The target was the large ribosomal subunit protein uL24 from Pseudomonadota, or possibly one domain of it. The site was a patch of strands and adjoining loops, where charged side chains lay among hydrophobic ones.

Target sequence: MKRIKSGDEVIVIAGKSKGHIGKVLRVIDDAVVVEGGNLIKKHIKPNPQKPENKGGIIAREAPLHVSNVAHYNPVTKKADKVGFKYLESNGVSKKVRYYKSNNEIIDRI

Starting nanobody: DVQLQESGGGLVQAGGSLRLSCAASGSISSMKQAGWWRQAPGKEREFVARIESGGTTTLADSVKGRFTISIDSAENTLALQMNRLKPEDTAVYYCFAFEDFSYWGQGTQVTVSS

This is the structural model for those sequences.
Amino acid sequence: MKRIKSGDEVIVIAGKSKGHIGKVLRVIDDAVVVEGGNLIKKHIKPNPQKPENKGGIIAREAPLHVSNVAHYNPVTKKADKVGFKYLESNGVSKKVRYYKSNNEIIDRI
Amino acid sequence: DVQLQESGGGLVQAGGSLRLSCAASGSISSMKQAGWWRQAPGKEREFVARIESGGTTTLADSVKGRFTISIDSAENTLALQMNRLKPEDTAVYYCFAFEDFSYWGQGTQVTVSS
């Protein structure tokens, strides 16, 4: 089970984007793309076959290494570590992630 | 590529309302998520609101109860209704959408005077 998944709320803990809080848009092996985080400028050329596409300079999130992010606990308002445990519901055991600081479950069941 | 164009910004007195719109060149309702971020001078950009493909909305604590995010599928626009505006809401507001890549607008200025 991966520690960080798409949709998780994370905080950047190292690098020039340190302190940024955002939702994980995509996970690529050992990197994550975080909404609004690590923005770089990208030059887009006009597409002559689509006149509405004028081109220009746009912002885009560059990947961050997973070691540079941590889960953001919305209750404590701090970076947190996650643990794994099993919850039983209707006789079915399911492995879930939880915030270690306050034992709140992260995964929806 | 999707292009986003914000409109509806301007100057408003505290306590007033503004409605921001974001026009998209592609279908906004088919995006995995769309939303608004803002940046005041000298500050980091901050999250304002998000709507996800399932209809789930998320708002920043600082705007809950005052701002509403919605999608108008007929007009293919993302909207941000801002009520009870405060001077601290003054910022450039950026439209955001995500599918396989993130797309950002150029921003629209909102200024709230006391």

Numbering runs sequentially along each chain, without an antibody scheme. All structures and binding outcomes here were computed rather than measured.

## Trial 1: positions 33, 34 and 58

We begin with Q to R at position 33 and A to M at 34, in CDR1, plus T to D at 58, in CDR2. Q33 had hydrogen-bonded to the target's K23 and E35; the others had no steady contact.

Predicted affinity rose, and all three edits were carried forward. R33 packed against both target residues and formed a salt bridge with E35, though the binder's E52 lost its bridge to K23. The new charge pairing plausibly helped, but no edit was tested alone.

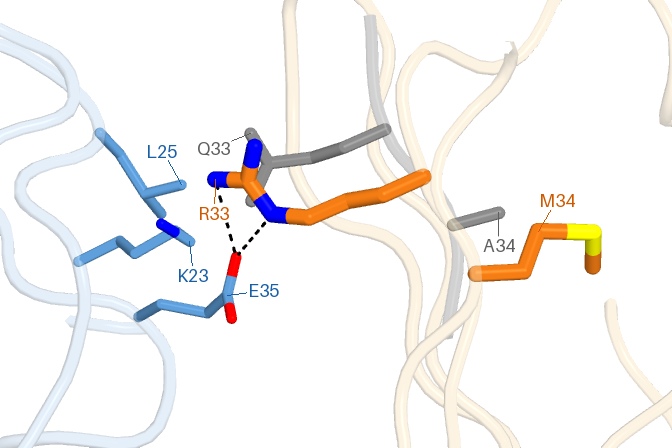
Q to R at 33 and A to M at 34 near the target's K23, L25 and E35, with old side chains gray, new ones orange and target residues blue. In every panel, a dashed line is a polar contact in that particular model; the discussion ignores those that don't recur across predictions.

## Trial 2: positions 50 and 98

Next came R to S at position 50, in CDR2, and F to Y at 98, in CDR3. R50 had bridged to the target's E35 while lying against the like-charged K23. F98 had rested on the target's L25.

The pair was predicted to impair binding. Y98 added a hydrogen bond to L25's backbone, but S50 made no steady contact. Losing the arginine's reach and charge may have outweighed that bond.

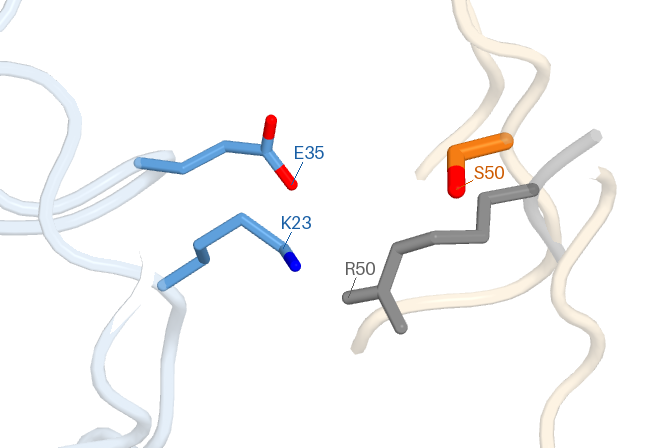
R to S at 50, with the target's K23 and E35.

## Trial 3: positions 28, 99 and 101

This trial combined I to V at position 28, in CDR1, with E to S at 99 and F to A at 101, in CDR3. Only F101 had reached the target, grazing R26 and R60.

Predicted affinity held level, and the edits were set aside. None of the new residues made steady contact, suggesting these side chains contributed little.

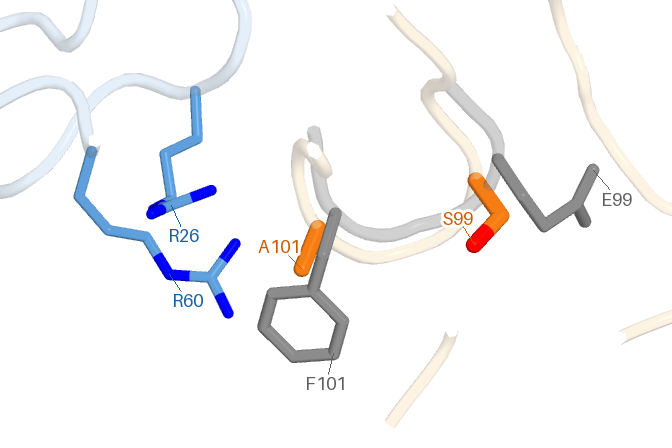
F to A at 101 and E to S at 99, with the target's R26 and R60.

## Trial 4: positions 28 and 57

I to V at position 28 returned, with T to I at 57, in CDR2. Neither old residue had a steady target contact.

Binding was predicted to be unchanged. Both replacements also stayed clear of the target, which probably explains it. Neither was kept.

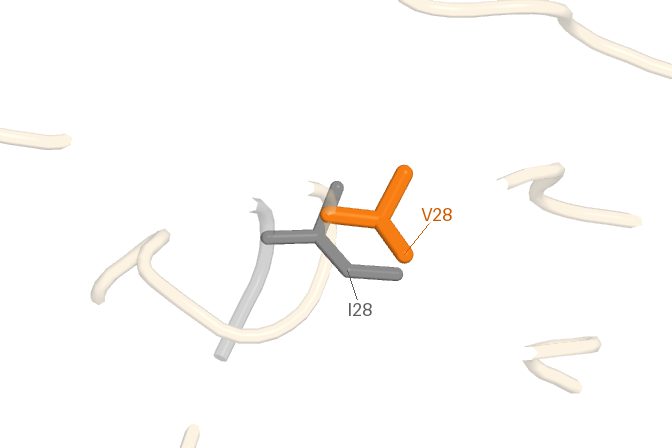
I to V at 28, with no target residue close enough to draw.

## Trial 5: positions 33 and 98

Here the edits were R to S at position 33 and F to Y at 98. R33 had bridged to the target's E35, and F98 had leaned on L25.

The result was a large predicted loss. Y98 still met L25, but S33 only brushed E35. A short, neutral serine cannot replace a salt bridge, although the tyrosine, shared with trial 2, may also have hurt.

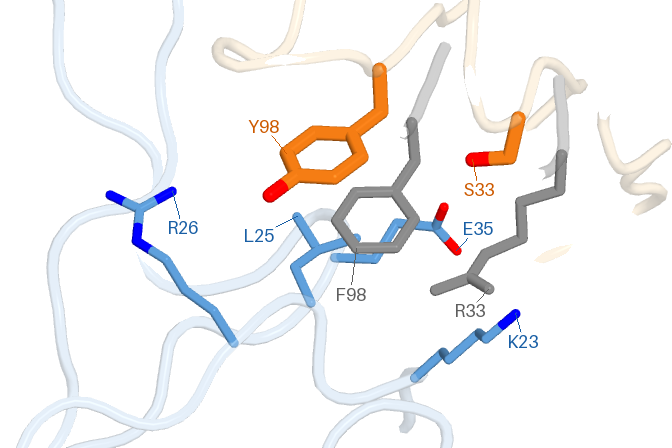
R to S at 33 and F to Y at 98, with the target's K23, L25, R26 and E35.

## Trial 6: positions 33 and 50

R to V at position 33 was paired with R to L at 50. Both arginines had touched the target's K23 and bridged to E35.

This variant was expected to be a much weaker binder. It had no reliable placement on the target, so its contacts were unknown. Taking both positive partners from E35 was a likely cause.

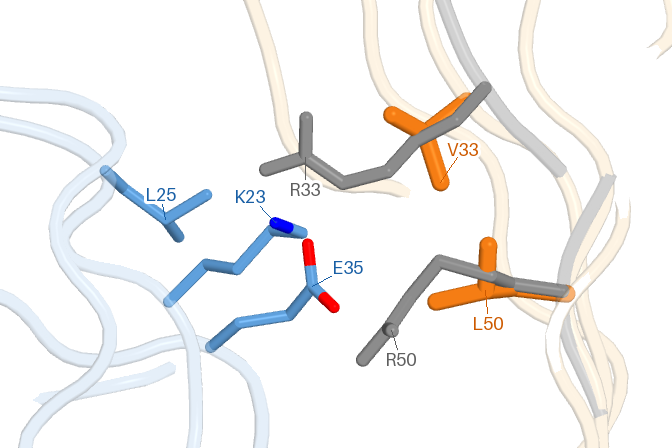
R to L at 50 and R to V at 33, overlaid on the earlier pose with the target's K23, L25 and E35.

## Trial 7: positions 96 and 102

In CDR3, we had F to K at position 96 and S to H at 102. F96 had packed against the target's E35, and S102 had hydrogen-bonded to E61.

Predicted affinity fell sharply, leaving the pose uncertain. Lysine might seem suited to E35, but it removed a packing ring, while histidine may have been too bulky beside E61.

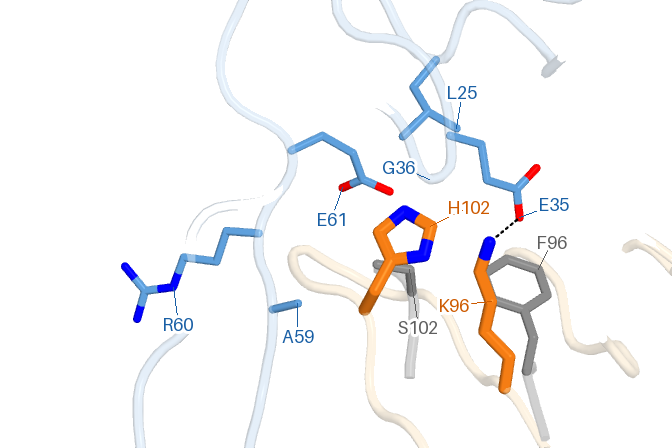
S to H at 102 and F to K at 96, near the target's L25, E35 and E61.

## Trial 8: positions 96, 100 and 102

Three CDR3 edits came together: F to Y at position 96, D to W at 100 and S to N at 102. The old residues had, respectively, packed on the target's E35, grazed R26 and bonded to E61.

They were predicted to impair binding severely, and no dependable pose emerged. Each side chain grew, so crowding was possible, but the cause could not be isolated.

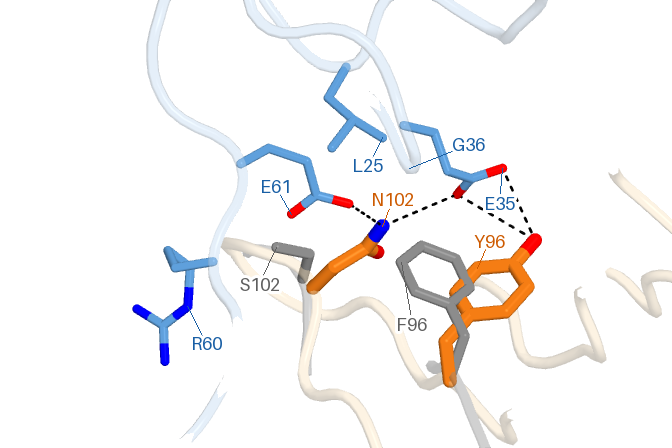
S to N at 102 and F to Y at 96, near the target's E35, R60 and E61.

## Trial 9: positions 33 and 98

Then came R to K at position 33 and F to L at 98, replacing residues that had bridged to the target's E35 and covered L25.

A large predicted loss followed, with no trustworthy pose. Lysine kept the charge, so arginine's length and broad hydrogen-bonding tip may have mattered, though the leucine could also have contributed.

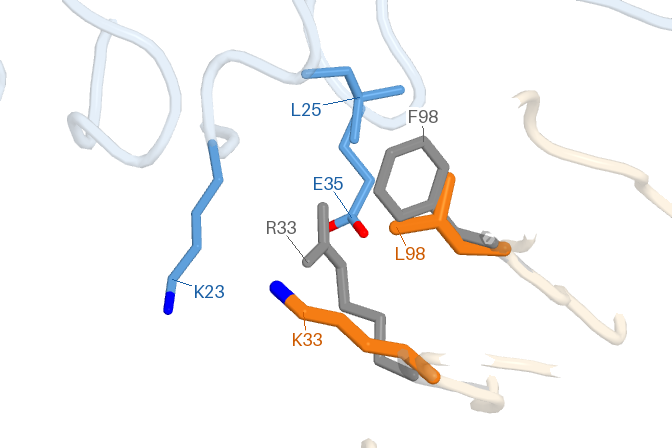
R to K at 33 and F to L at 98, with the target's K23, L25 and E35.

## Trial 10: positions 96 and 98

Two earlier edits now met: F to Y at position 96 and F to L at 98. The rings had packed against the target's E35 and L25, respectively.

This design was expected to be a stronger binder and became the best design so far. Y96 added a hydrogen bond to E35, and L98 kept a hydrophobic contact with L25. In the binder's framework, E44 gained packing on the target's S17 and H20, and R45 a backbone hydrogen bond to H20. Either edit may have helped, which shifted suspicion in trials 8 and 9 toward their companions.

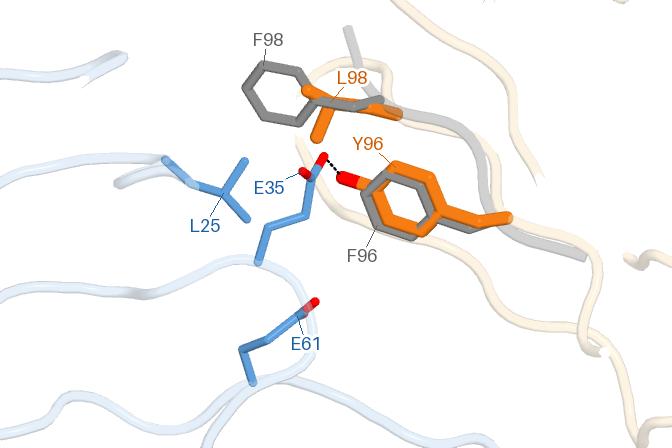
F to Y at 96 and F to L at 98, with the target's L25, E35 and E61.

## Trial 11: positions 96 and 100

Y to N at position 96 came with D to L at 100. Y96 had packed and hydrogen-bonded against the target's E35; D100 had skimmed R26.

There was no clear predicted change, so Y96 and D100 stayed. N96 hardly reached E35, and L100 still skimmed R26. The tyrosine's bond thus seemed dispensable, perhaps offset by new packing of the binder's Q3 and S25 on the target's N53 and E52.

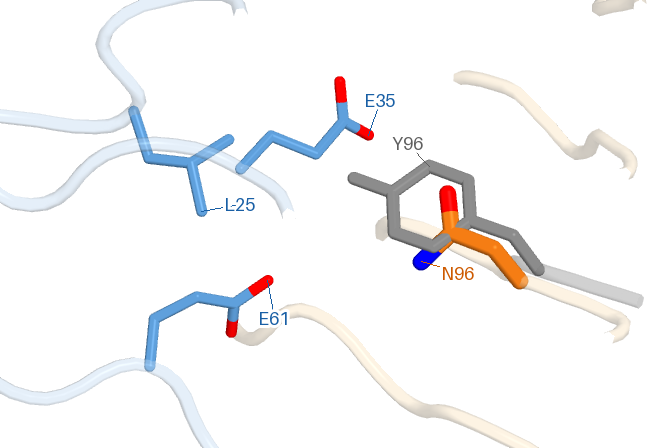
Y to N at 96, with the target's L25, E35 and E61.

## Trial 12: positions 98, 101 and 102

The edits were L to M at position 98, F to V at 101 and S to M at 102. L98 had packed on the target's L25 and F101 on R60, while S102 had hydrogen-bonded to R60 and E61.

Predicted affinity dropped steeply, and the binder found no convincing placement. Methionine lacks serine's hydroxyl, one possible reason among three edits.

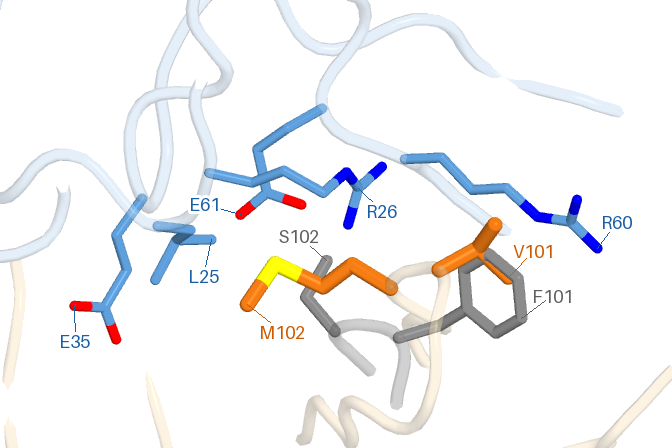
S to M at 102 and F to V at 101, near the target's R26, R60 and E61.

## Trial 13: positions 96, 101 and 102

This trial made Y to L at position 96, F to G at 101 and S to R at 102. The old residues had engaged the target's E35, R60 and E61.

The variant was expected to be a far weaker binder, with an unresolved pose. Arginine could in principle pair with E61, but may not have fitted, and two rings were lost too.

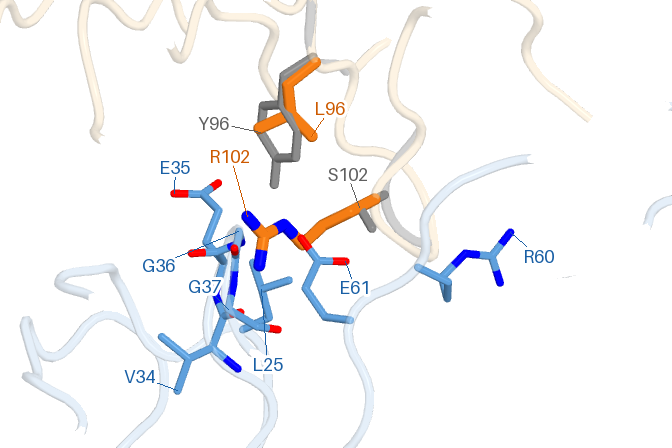
S to R at 102 and Y to L at 96, overlaid on the earlier pose near the target's E35, R60 and E61.

## Trial 14: positions 33 and 100

R to D at position 33 accompanied D to E at 100. R33 had bridged to the target's E35, while D100 had only grazed R26.

The predicted loss was large, and no reliable pose remained. Repulsion between the new aspartate and E35 was the likeliest explanation.

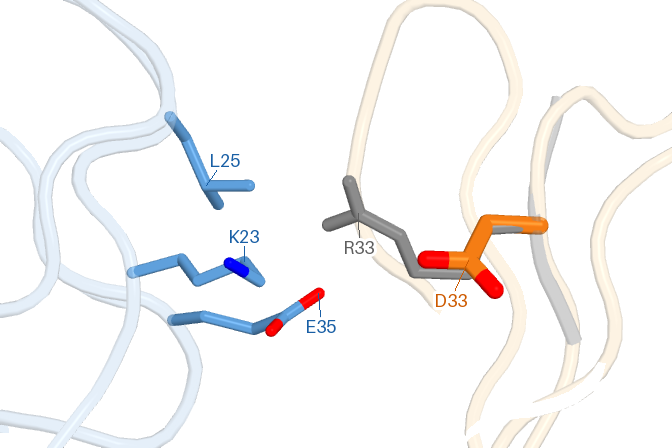
R to D at 33, overlaid on the earlier pose with the target's K23, L25 and E35.

## Trial 15: positions 101 and 102

Next were F to R at position 101 and S to I at 102. F101 had lain against the target's R60, and S102 had bonded to R60 and E61.

These edits were predicted to impair binding greatly, leaving the pose in doubt. Isoleucine could not offer a hydroxyl to E61, and the new arginine may have repelled R60.

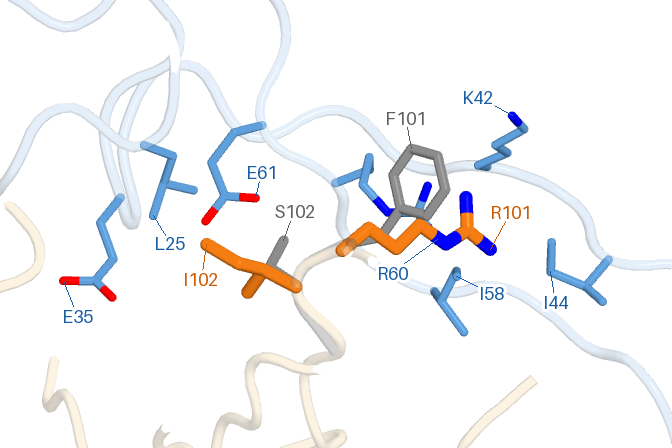
S to I at 102 and F to R at 101, overlaid on the earlier pose near the target's R60 and E61.

## Trial 16: positions 99 and 100

E to R at position 99 was combined with D to L at 100. E99 had no steady contact, and D100 had just brushed the target's R26.

This brought a predicted gain, and both edits were kept. Neither new residue made steady contact, and the binder's R50 lost its bridge to E35, so the contacts did not explain the result.

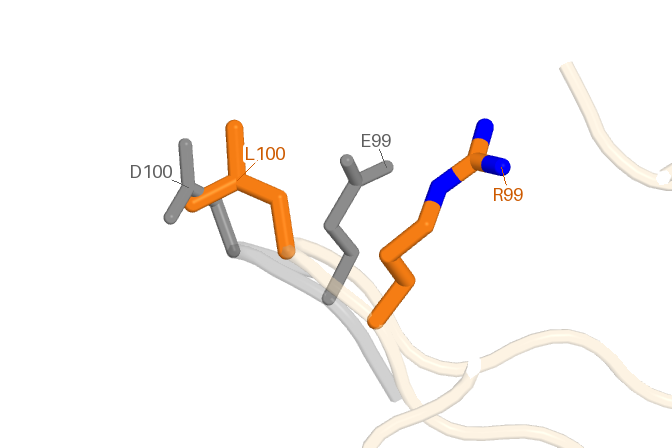
D to L at 100 and E to R at 99, with no target residue close enough to draw.

## What the predictions favored

The best design overall carried the edits of trials 1, 10 and 16. It was expected to be a much stronger binder than the start, with moderate confidence in its modelled interface.

Final nanobody: DVQLQESGGGLVQAGGSLRLSCAASGSISSMKRMGWWRQAPGKEREFVARIESGGTTDLADSVKGRFTISIDSAENTLALQMNRLKPEDTAVYYCYALRLFSYWGQGTQVTVSS

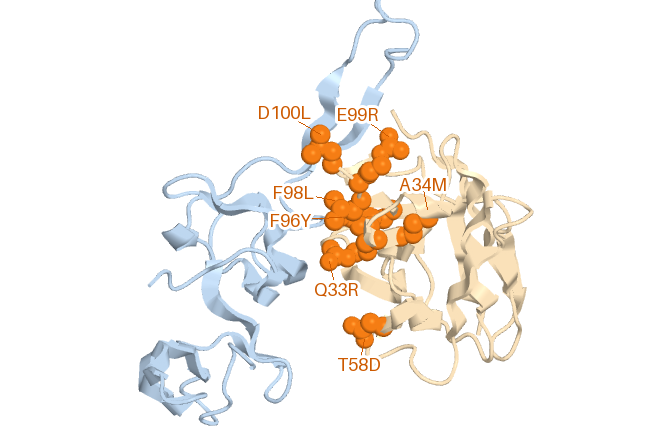
The final complex, with the target pale blue, the binder pale orange and side chains differing from the start as orange spheres.

The predictions favored arginine at binder position 33, facing the target's E35, and small, polar serine at 102, facing E61. Every variant replacing either suffered a large predicted loss, though always with other edits present. They also favored keeping R50 beside the target's K23, and pairing tyrosine at 96, against E35, with leucine at 98, against L25, although asparagine at 96 was tolerated.

Unedited framework residues carried the rest: W37 on the target's H20, E35 and G36; E44 and R45 around H20; D61 bridging to K77; and W104 covering G36, L39 and A59 while bonding to E61. The predictions argued against removing or reversing the charge at 33, even swapping in lysine, and against enlarging the serine at 102.